# Tuning a minibinder against a response regulator

The target is a response regulator with a CheY-like receiver domain and a winged-helix DNA-binding domain; the sequence used here may cover just one domain.

Target sequence: MEAFEILLVEDNPGYVRLMTEALKEDNVPSNLSVVMDGIEALSFLRRENRYAYASLPDLILLDLNMPKKNGYEVLAEIKNDPDLRHIPVVVMTTSNTEEDILTCYDLNANCYIVKPIDLDRFMGTVRSVVNFWFGVVKLMKSK

Starting minibinder, 67 residues: HRLVPEGDYLQKDLLAMLRNDDALLVRRADFDDDGIPQQIIFVDDYGNRYSAYRISEKTFRVELLPQ

A model of the two together, with the target as the first chain:
Amino acid sequence: MEAFEILLVEDNPGYVRLMTEALKEDNVPSNLSVVMDGIEALSFLRRENRYAYASLPDLILLDLNMPKKNGYEVLAEIKNDPDLRHIPVVVMTTSNTEEDILTCYDLNANCYIVKPIDLDRFMGTVRSVVNFWFGVVKLMKSK
Amino acid sequence: HRLVPEGDYLQKDLLAMLRNDDALLVRRADFDDDGIPQQIIFVDDYGNRYSAYRISEKTFRVELLPQ
């Protein structure tokens, strides 16, 4: 019954609070780590600088629109790294265009969530996606 | 090793199979805005790719994908 590790890559404090609340009500225990941009996300995953003692996540929730390094670049670097590519990446974005969705799946995203205006529906979807990846699908625990 | 049989699965049976069979790896899951998986792409340890897509409220159809 060890807790699962989730990395949230999100620069909007409102969405960070919503995600924190959504995950507290989960039947599967989880720890949430938050980084605010793509450079910090990659430093976290590589255990560099202030993240030297971070646990690798079991799941990544990735916002595509971020300062400094965009989410598509982060996704590509994760999925091209043999040490990281096994970690499921759930992409979150406001875009619902077929082109953007296909681009994410061409980069090997594991799931795509469109951020709706309705915050309750968004939180329900996030819980269902997280419960699927942790509660239904077996994941290797990170060291 | 046996192929995953094509056909119709109750949602609970599909999800239990994916959870319990170490030879199956979920590659992709698309969700409806009601939080229910609409399509799941998974592979077996021989490299066969499968699509499980929702055909009704509680039933998925599993098909082997072409190479």
């Amino acid at each position: 019954m060890e807790a699962f590790e989730i990395l949230l890559v999100e620069d909007n404090p409102g969405y960070v609070r919503l995600m924190t609340e959504a995950l507290k009500e989960d039947n599967v225990p989880s720890n949430l780590s938050v980084v605010m941009d793509g450079i910090e996300a990659l430093s976290f995953l590589r255990r560099e600088n202030r993240y030297a003692y971070a646990s690798l996540p079991d799941l990544i929730l990735l916002d595509l629109n971020m300062p400094k390094k965009n989410g598509y670049e982060v996704l590509a670097e994760i999925k091209n790294d043999p040490d990281l590519r096994h970690i499921p990446v759930v992409v979150m974005t406001t875009s619902n265009t077929e082109e953007d969705i296909l681009t994410c799946y061409d980069l090997n995203a594991n799931c795509y969530i469109v951020k709706p205006i309705d915050l309750d529906r968004f939180m329900g979807t996030v819980r269902s996606v997280v419960n699927f990846w942790f509660g239904v699908v077996k994941l290797m625990k990170s060291k | 090793h046996r192929l995953v049989p094509e056909g119709d699965y109750l949602q609970k049976d599909l999800l239990a199979m994916l959870r319990n069979d170490d030879a199956l790896l979920v590659r992709r899951a698309d969700f409806d805005d009601d939080g229910i998986p609409q399509q799941i792409i998974f592979v077996d340890d021989y490299g066969n790719r499968y699509s499980a897509y929702r055909i009704s409220e509680k039933t998925f159809r599993v098909e082997l994908l072409p190479q």

The site combines helical target residues, including Y105, R121, V129, F132, W133 and V136, with C111 on a strand and N110 and K138 in loops. The binder's strand 2 hydrogen-bonds to N110 and Y105, while its helix 1 lies against F132 and V136. Below, residues numbered above 100 belong to the target and the rest to the binder.

All structures and changes in binding are computed from modelled interfaces, and none is measured. Each variant is compared with the parent sequence, meaning the best design up to that point.

## 1. What does R27Q do in strand 2?

R27Q outperforms the starting sequence in silico and becomes the parent. Arginine and glutamine both hydrogen-bond to the target's N110 through the backbone, so the side chain can lose its charge without breaking that link. Nearby, the target's V136 trades its contact with L15 for one with V26. This small rearrangement may contribute, but does not clearly explain the gain.

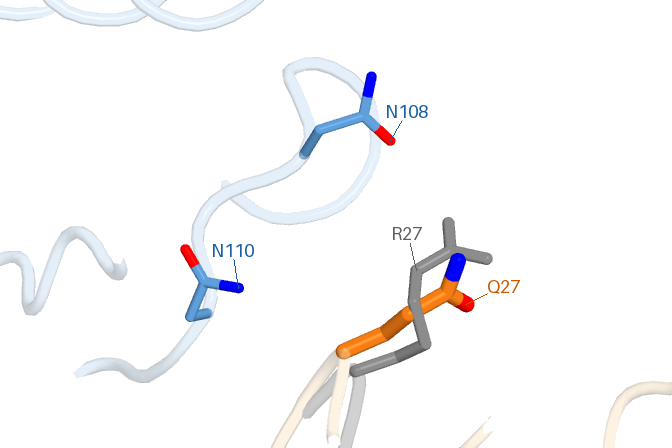
R27Q near the target's N108 and N110, with the old side chain in gray, the new one in orange and target residues in blue. Only one of the repeated predictions is pictured each time, with dashes for its possible hydrogen bonds; the description keeps to bonds found in a majority of the models.

## 2. How does S51V fare in strand 4?

Predicted affinity rises, and S51V is carried forward. Neither residue keeps up a contact with the target, so the cause is probably indirect. Valine branches at its beta carbon and favors strands more than serine does, which may steady the binder's sheet.

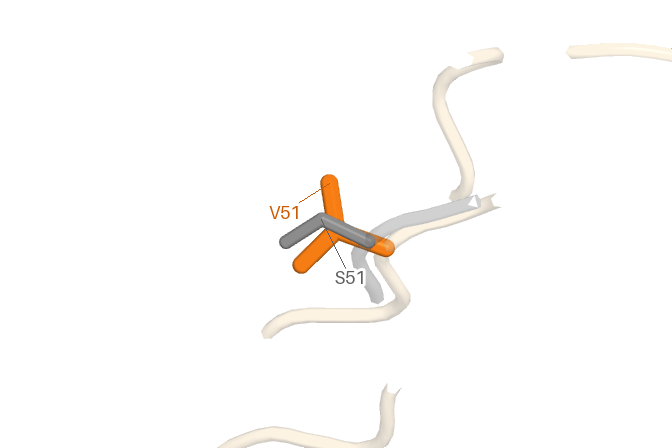
S51V, with no target residue close enough to draw.

## 3. What follows from L10P in strand 1?

This variant underperforms badly in silico and is dropped. Position 10 lies off the interface with either residue, yet L18 loses its backbone hydrogen bond to the target's K138. Proline has no amide hydrogen and restricts the backbone, so it may distort the strand and shift the helix that follows.

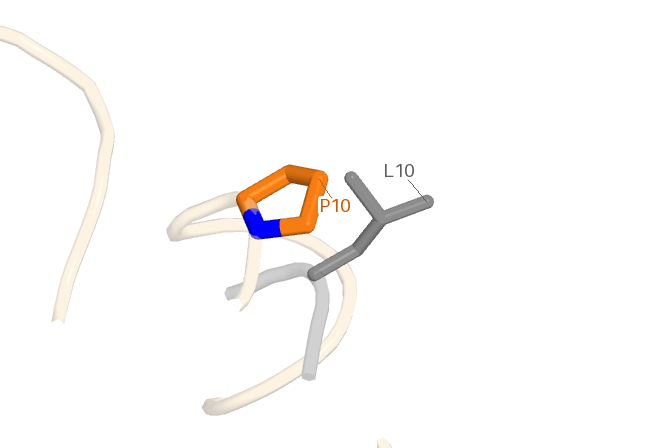
L10P, which has no target residue within drawing range.

## 4. What happens with A29L in strand 2?

Predicted affinity falls sharply, so the parent sequence keeps alanine. A29 pairs its backbone with the target's N110 and rests against F132. Leucine preserves both contacts and reaches W133, while L25 picks up M140. However, D33 loses its backbone hydrogen bond to T125. The larger side chain plausibly pushes the strand out of its best fit, despite the added contacts.

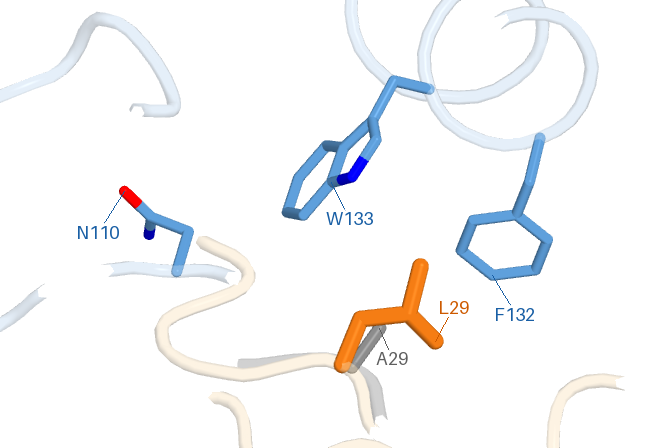
A29L beside the target's N110, F132 and W133.

## 5. How does the loop respond to G35S?

G35S underperforms by a wide margin in silico and is not kept. Glycine only grazes the target's T125 and S128, and serine grazes S128 alone. Farther away, three binder contacts disappear: L15 with F132, L18 with K138 and R19 with G135. Glycine allows backbone angles that are awkward for other residues, so serine may reshape the loop and tilt the binder.

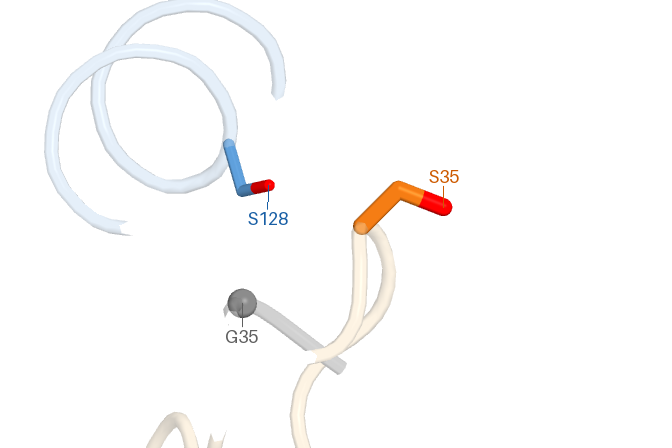
G35S near the target's S128, with the old binder laid onto the new pose.

## 6. What does V26S/I40L do in strands 2 and 3?

The pair brings a steep fall in predicted affinity, and both replacements are discarded. V26 nestles against the target's W133 and V136, whereas the smaller, polar serine holds only W133. Position 40 meets F132 with either isoleucine or leucine. Lost hydrophobic coverage at 26 is a plausible cause, but leucine's different shape could also matter, and neither replacement is tested alone.

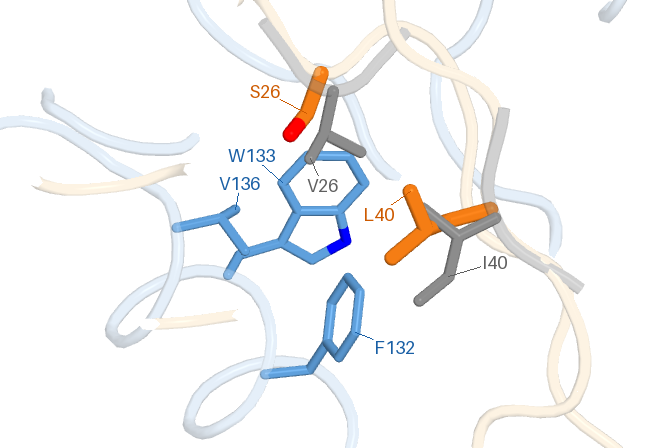
V26S/I40L with the target's F132, W133 and V136.

## 7. Where does L25E/V51S lead?

Predicted affinity falls, leaving the parent sequence in place. L25, in strand 2, has no lasting target contact, and glutamate only brushes K141. Position 51 remains off the interface. Elsewhere, V26 slips from V136 to V137, L18 loses its hydrogen bond to K138, and R19 leaves G135. Undoing the helpful S51V may account for some of the decline, though the effect of L25E cannot be separated out.

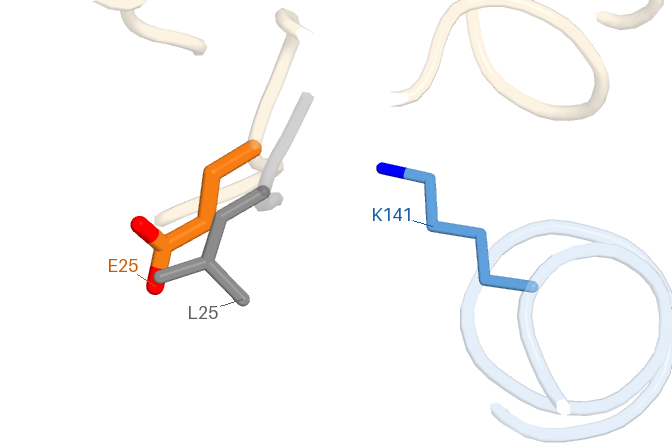
The L25E replacement near the target's K141.

## 8. What is the effect of F31I in strand 2?

F31I strongly underperforms in silico, so phenylalanine stays. Its ring spans the target's C111, V129 and F132, while isoleucine reaches only C111 and V129. The contacts of L15 with F132, L18 with K138 and V26 with V136 also vanish. Being hydrophobic is apparently not enough here: the ring's reach and flat shape seem to help seat the whole binder.

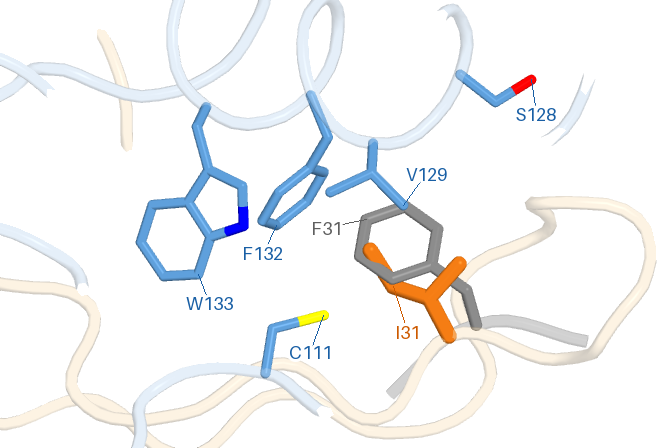
F31I among the target's C111, S128, V129, F132 and W133.

## 9. How does L3R/L25S compare?

This variant outperforms the parent sequence in silico, and both replacements are carried forward. Neither position 3, in a loop, nor position 25, in strand 2, engages the target consistently before or after. Polar side chains may suit these spots better than leucine if they face solvent, but the contacts do not explain the gain or show which replacement supplies it.

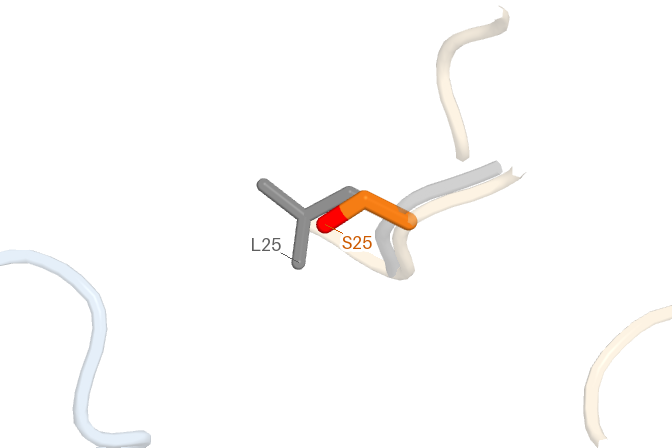
The L25S replacement, with no target residue near enough to show.

## 10. What comes of R19N in helix 1?

Predicted affinity stays about level, and the parent sequence keeps arginine. Both side chains lie against the target's G135, and N19 adds a backbone hydrogen bond to K138. That extra bond brings no net benefit, and arginine's length and charge appear dispensable here.

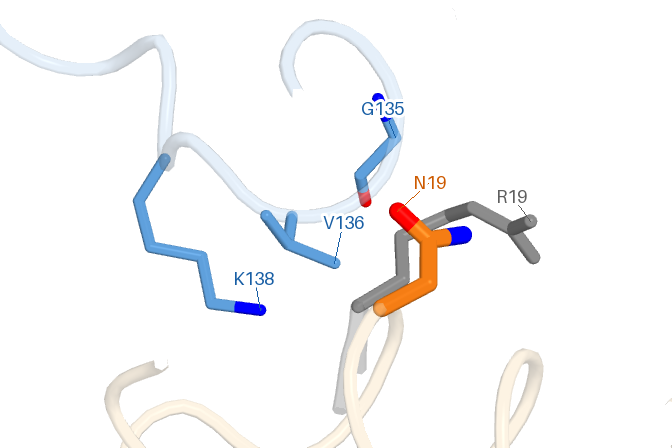
R19N beside the target's G135, V136 and K138.

## 11. What does P5E do in its loop?

P5E roughly matches the parent sequence in silico and is not adopted. Neither residue forms a persistent contact with the target. This loop seems to accept a flexible, charged residue about as readily as a rigid proline.

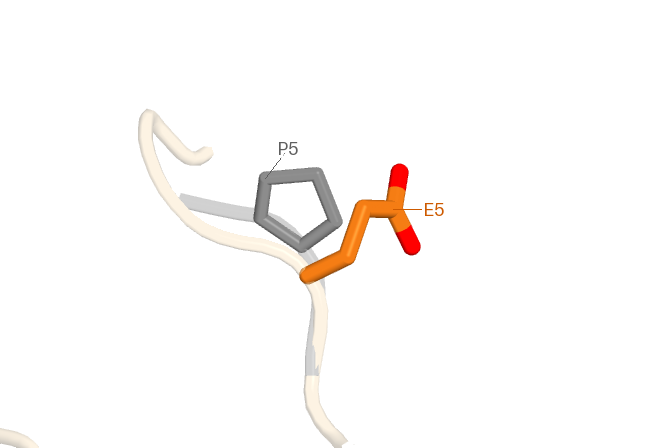
P5E, with no target residue close enough to appear.

## 12. How does strand 2 respond to R28Y/A29Y?

Predicted affinity falls steeply, and the variant is set aside. In the parent sequence, R28 leans on the target's Y105, while A29 pairs with the N110 backbone and touches F132 and W133. The variant cannot be placed reliably on the target, so its contacts are unknown. Crowding at 29 would fit the result for A29L, but R28Y may share the blame.

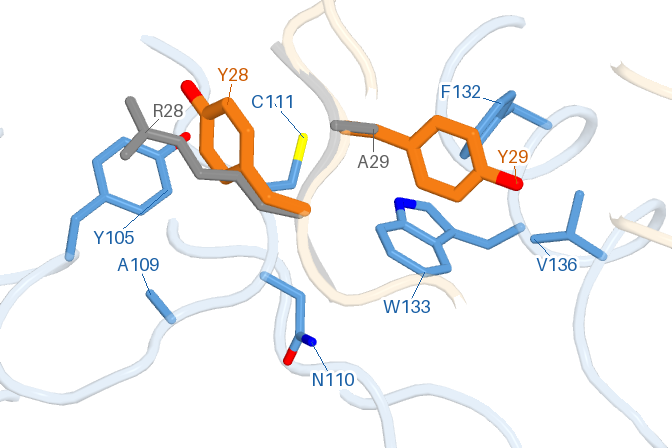
R28Y/A29Y laid onto the earlier design's pose, near the target's Y105, N110, F132 and W133.

## 13. What follows from K12E in helix 1?

Predicted affinity is essentially unchanged, so lysine remains. Neither side chain maintains contact with the target. Reversing the charge does little, which suggests that position 12 has no important electrostatic role in the modelled complex.

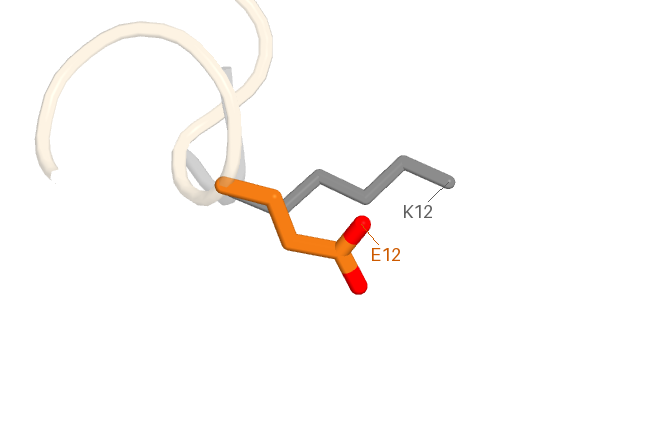
K12E, with no target residue in drawing range.

## 14. What happens with A29S/F31Y in strand 2?

The pair underperforms severely in silico and is dropped. In the parent sequence, A29 meets the target's N110, F132 and W133, and F31 meets C111, V129 and F132. No dependable binding arrangement emerges for the variant. Each replacement adds a hydroxyl to a largely nonpolar patch, where burial without a hydrogen-bond partner would be costly. Either or both could be responsible.

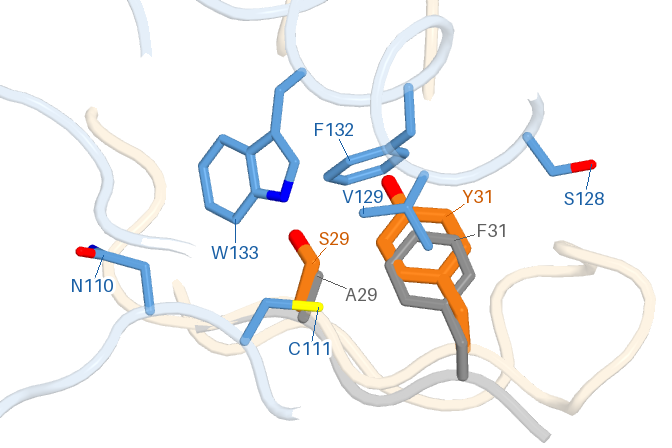
A29S/F31Y laid onto the earlier design's pose, with the target's N110, C111, V129, F132 and W133 nearby.

## 15. How does D21E/F31Y fare?

Predicted affinity drops far below that of the parent sequence, and neither replacement is kept. Loop residue D21 only skims the target's K138, whereas F31 sits against C111, V129 and F132. The variant's placement is too uncertain to assign new contacts. Since D21E preserves the charge at a marginal contact, and F31Y appears in both this variant and the previous one, tyrosine is the likelier cause, though it is never tested alone.

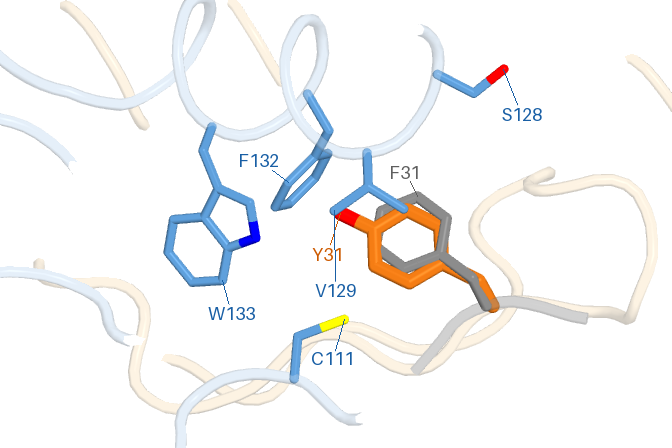
The F31Y replacement among the target's C111, S128, V129, F132 and W133.

## 16. What does Q39M do in strand 3?

Q39M underperforms heavily in silico, so glutamine stays. Q39 has no regular contact with the target, yet the methionine variant lacks a trustworthy modelled position. The contacts offer no explanation. Glutamine's amide may support the binder's own structure next to I40, which touches the target's F132.

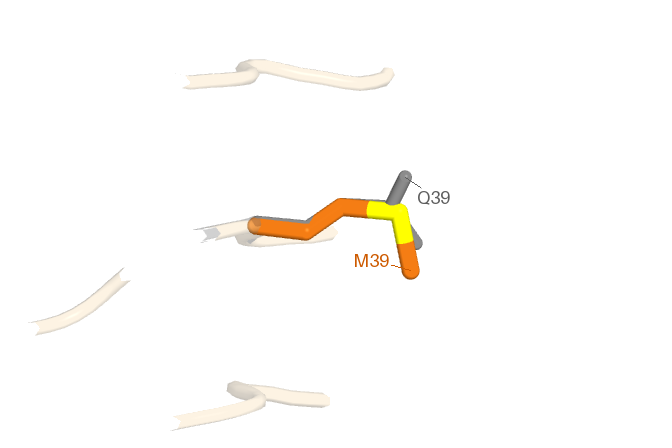
Q39M laid onto the earlier design's pose, with no target residue close enough to draw.

## The resulting design and what the target wants

The best design is variant 9, which carries L3R/L25S/R27Q/S51V. It far outperforms the starting sequence in silico, and its interface is predicted with confidence.

Final sequence: HRRVPEGDYLQKDLLAMLRNDDALSVQRADFDDDGIPQQIIFVDDYGNRYVAYRISEKTFRVELLPQ

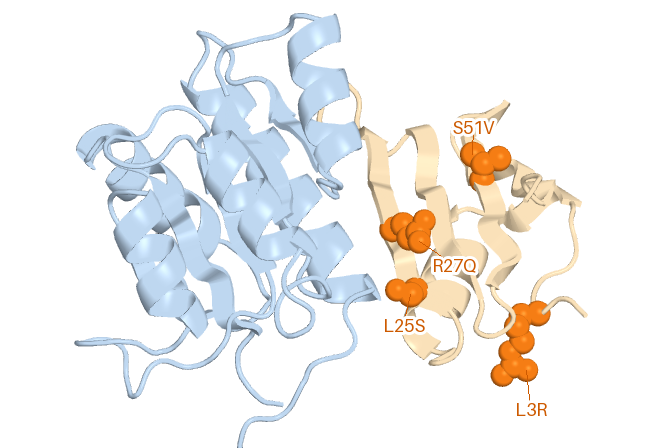
The whole final complex, with the target in pale blue, the binder in pale orange and side chains that differ from the start as orange spheres.

The predictions favor a close hydrophobic fit around the target's F132, supplied by the binder's L15, V26, A29, F31 and I40. They prefer phenylalanine at 31 to span C111, V129 and F132, and a small alanine at 29. Valine at 26 also covers W133 and V136, although its importance is inferred from a paired replacement.

Polar contacts frame this core in the model. The backbones of Q27 and A29 bond to N110, while R28 rests against Y105 and D30 hydrogen-bonds to it. D33 makes backbone hydrogen bonds to R121 and T125, the acidic D34 forms a salt bridge with R121, and L18 makes a backbone hydrogen bond to K138.

Outside the core, the predictions favor glutamine at 27 and 39, valine at 51, glycine at 35, and arginine at 3 together with serine at 25. They are indifferent to the replacements tried at 5, 12 and 19. They disfavor bulk at 29, isoleucine at 31 and proline at 10, and, less certainly, hydroxyl groups at 26, 29 and 31.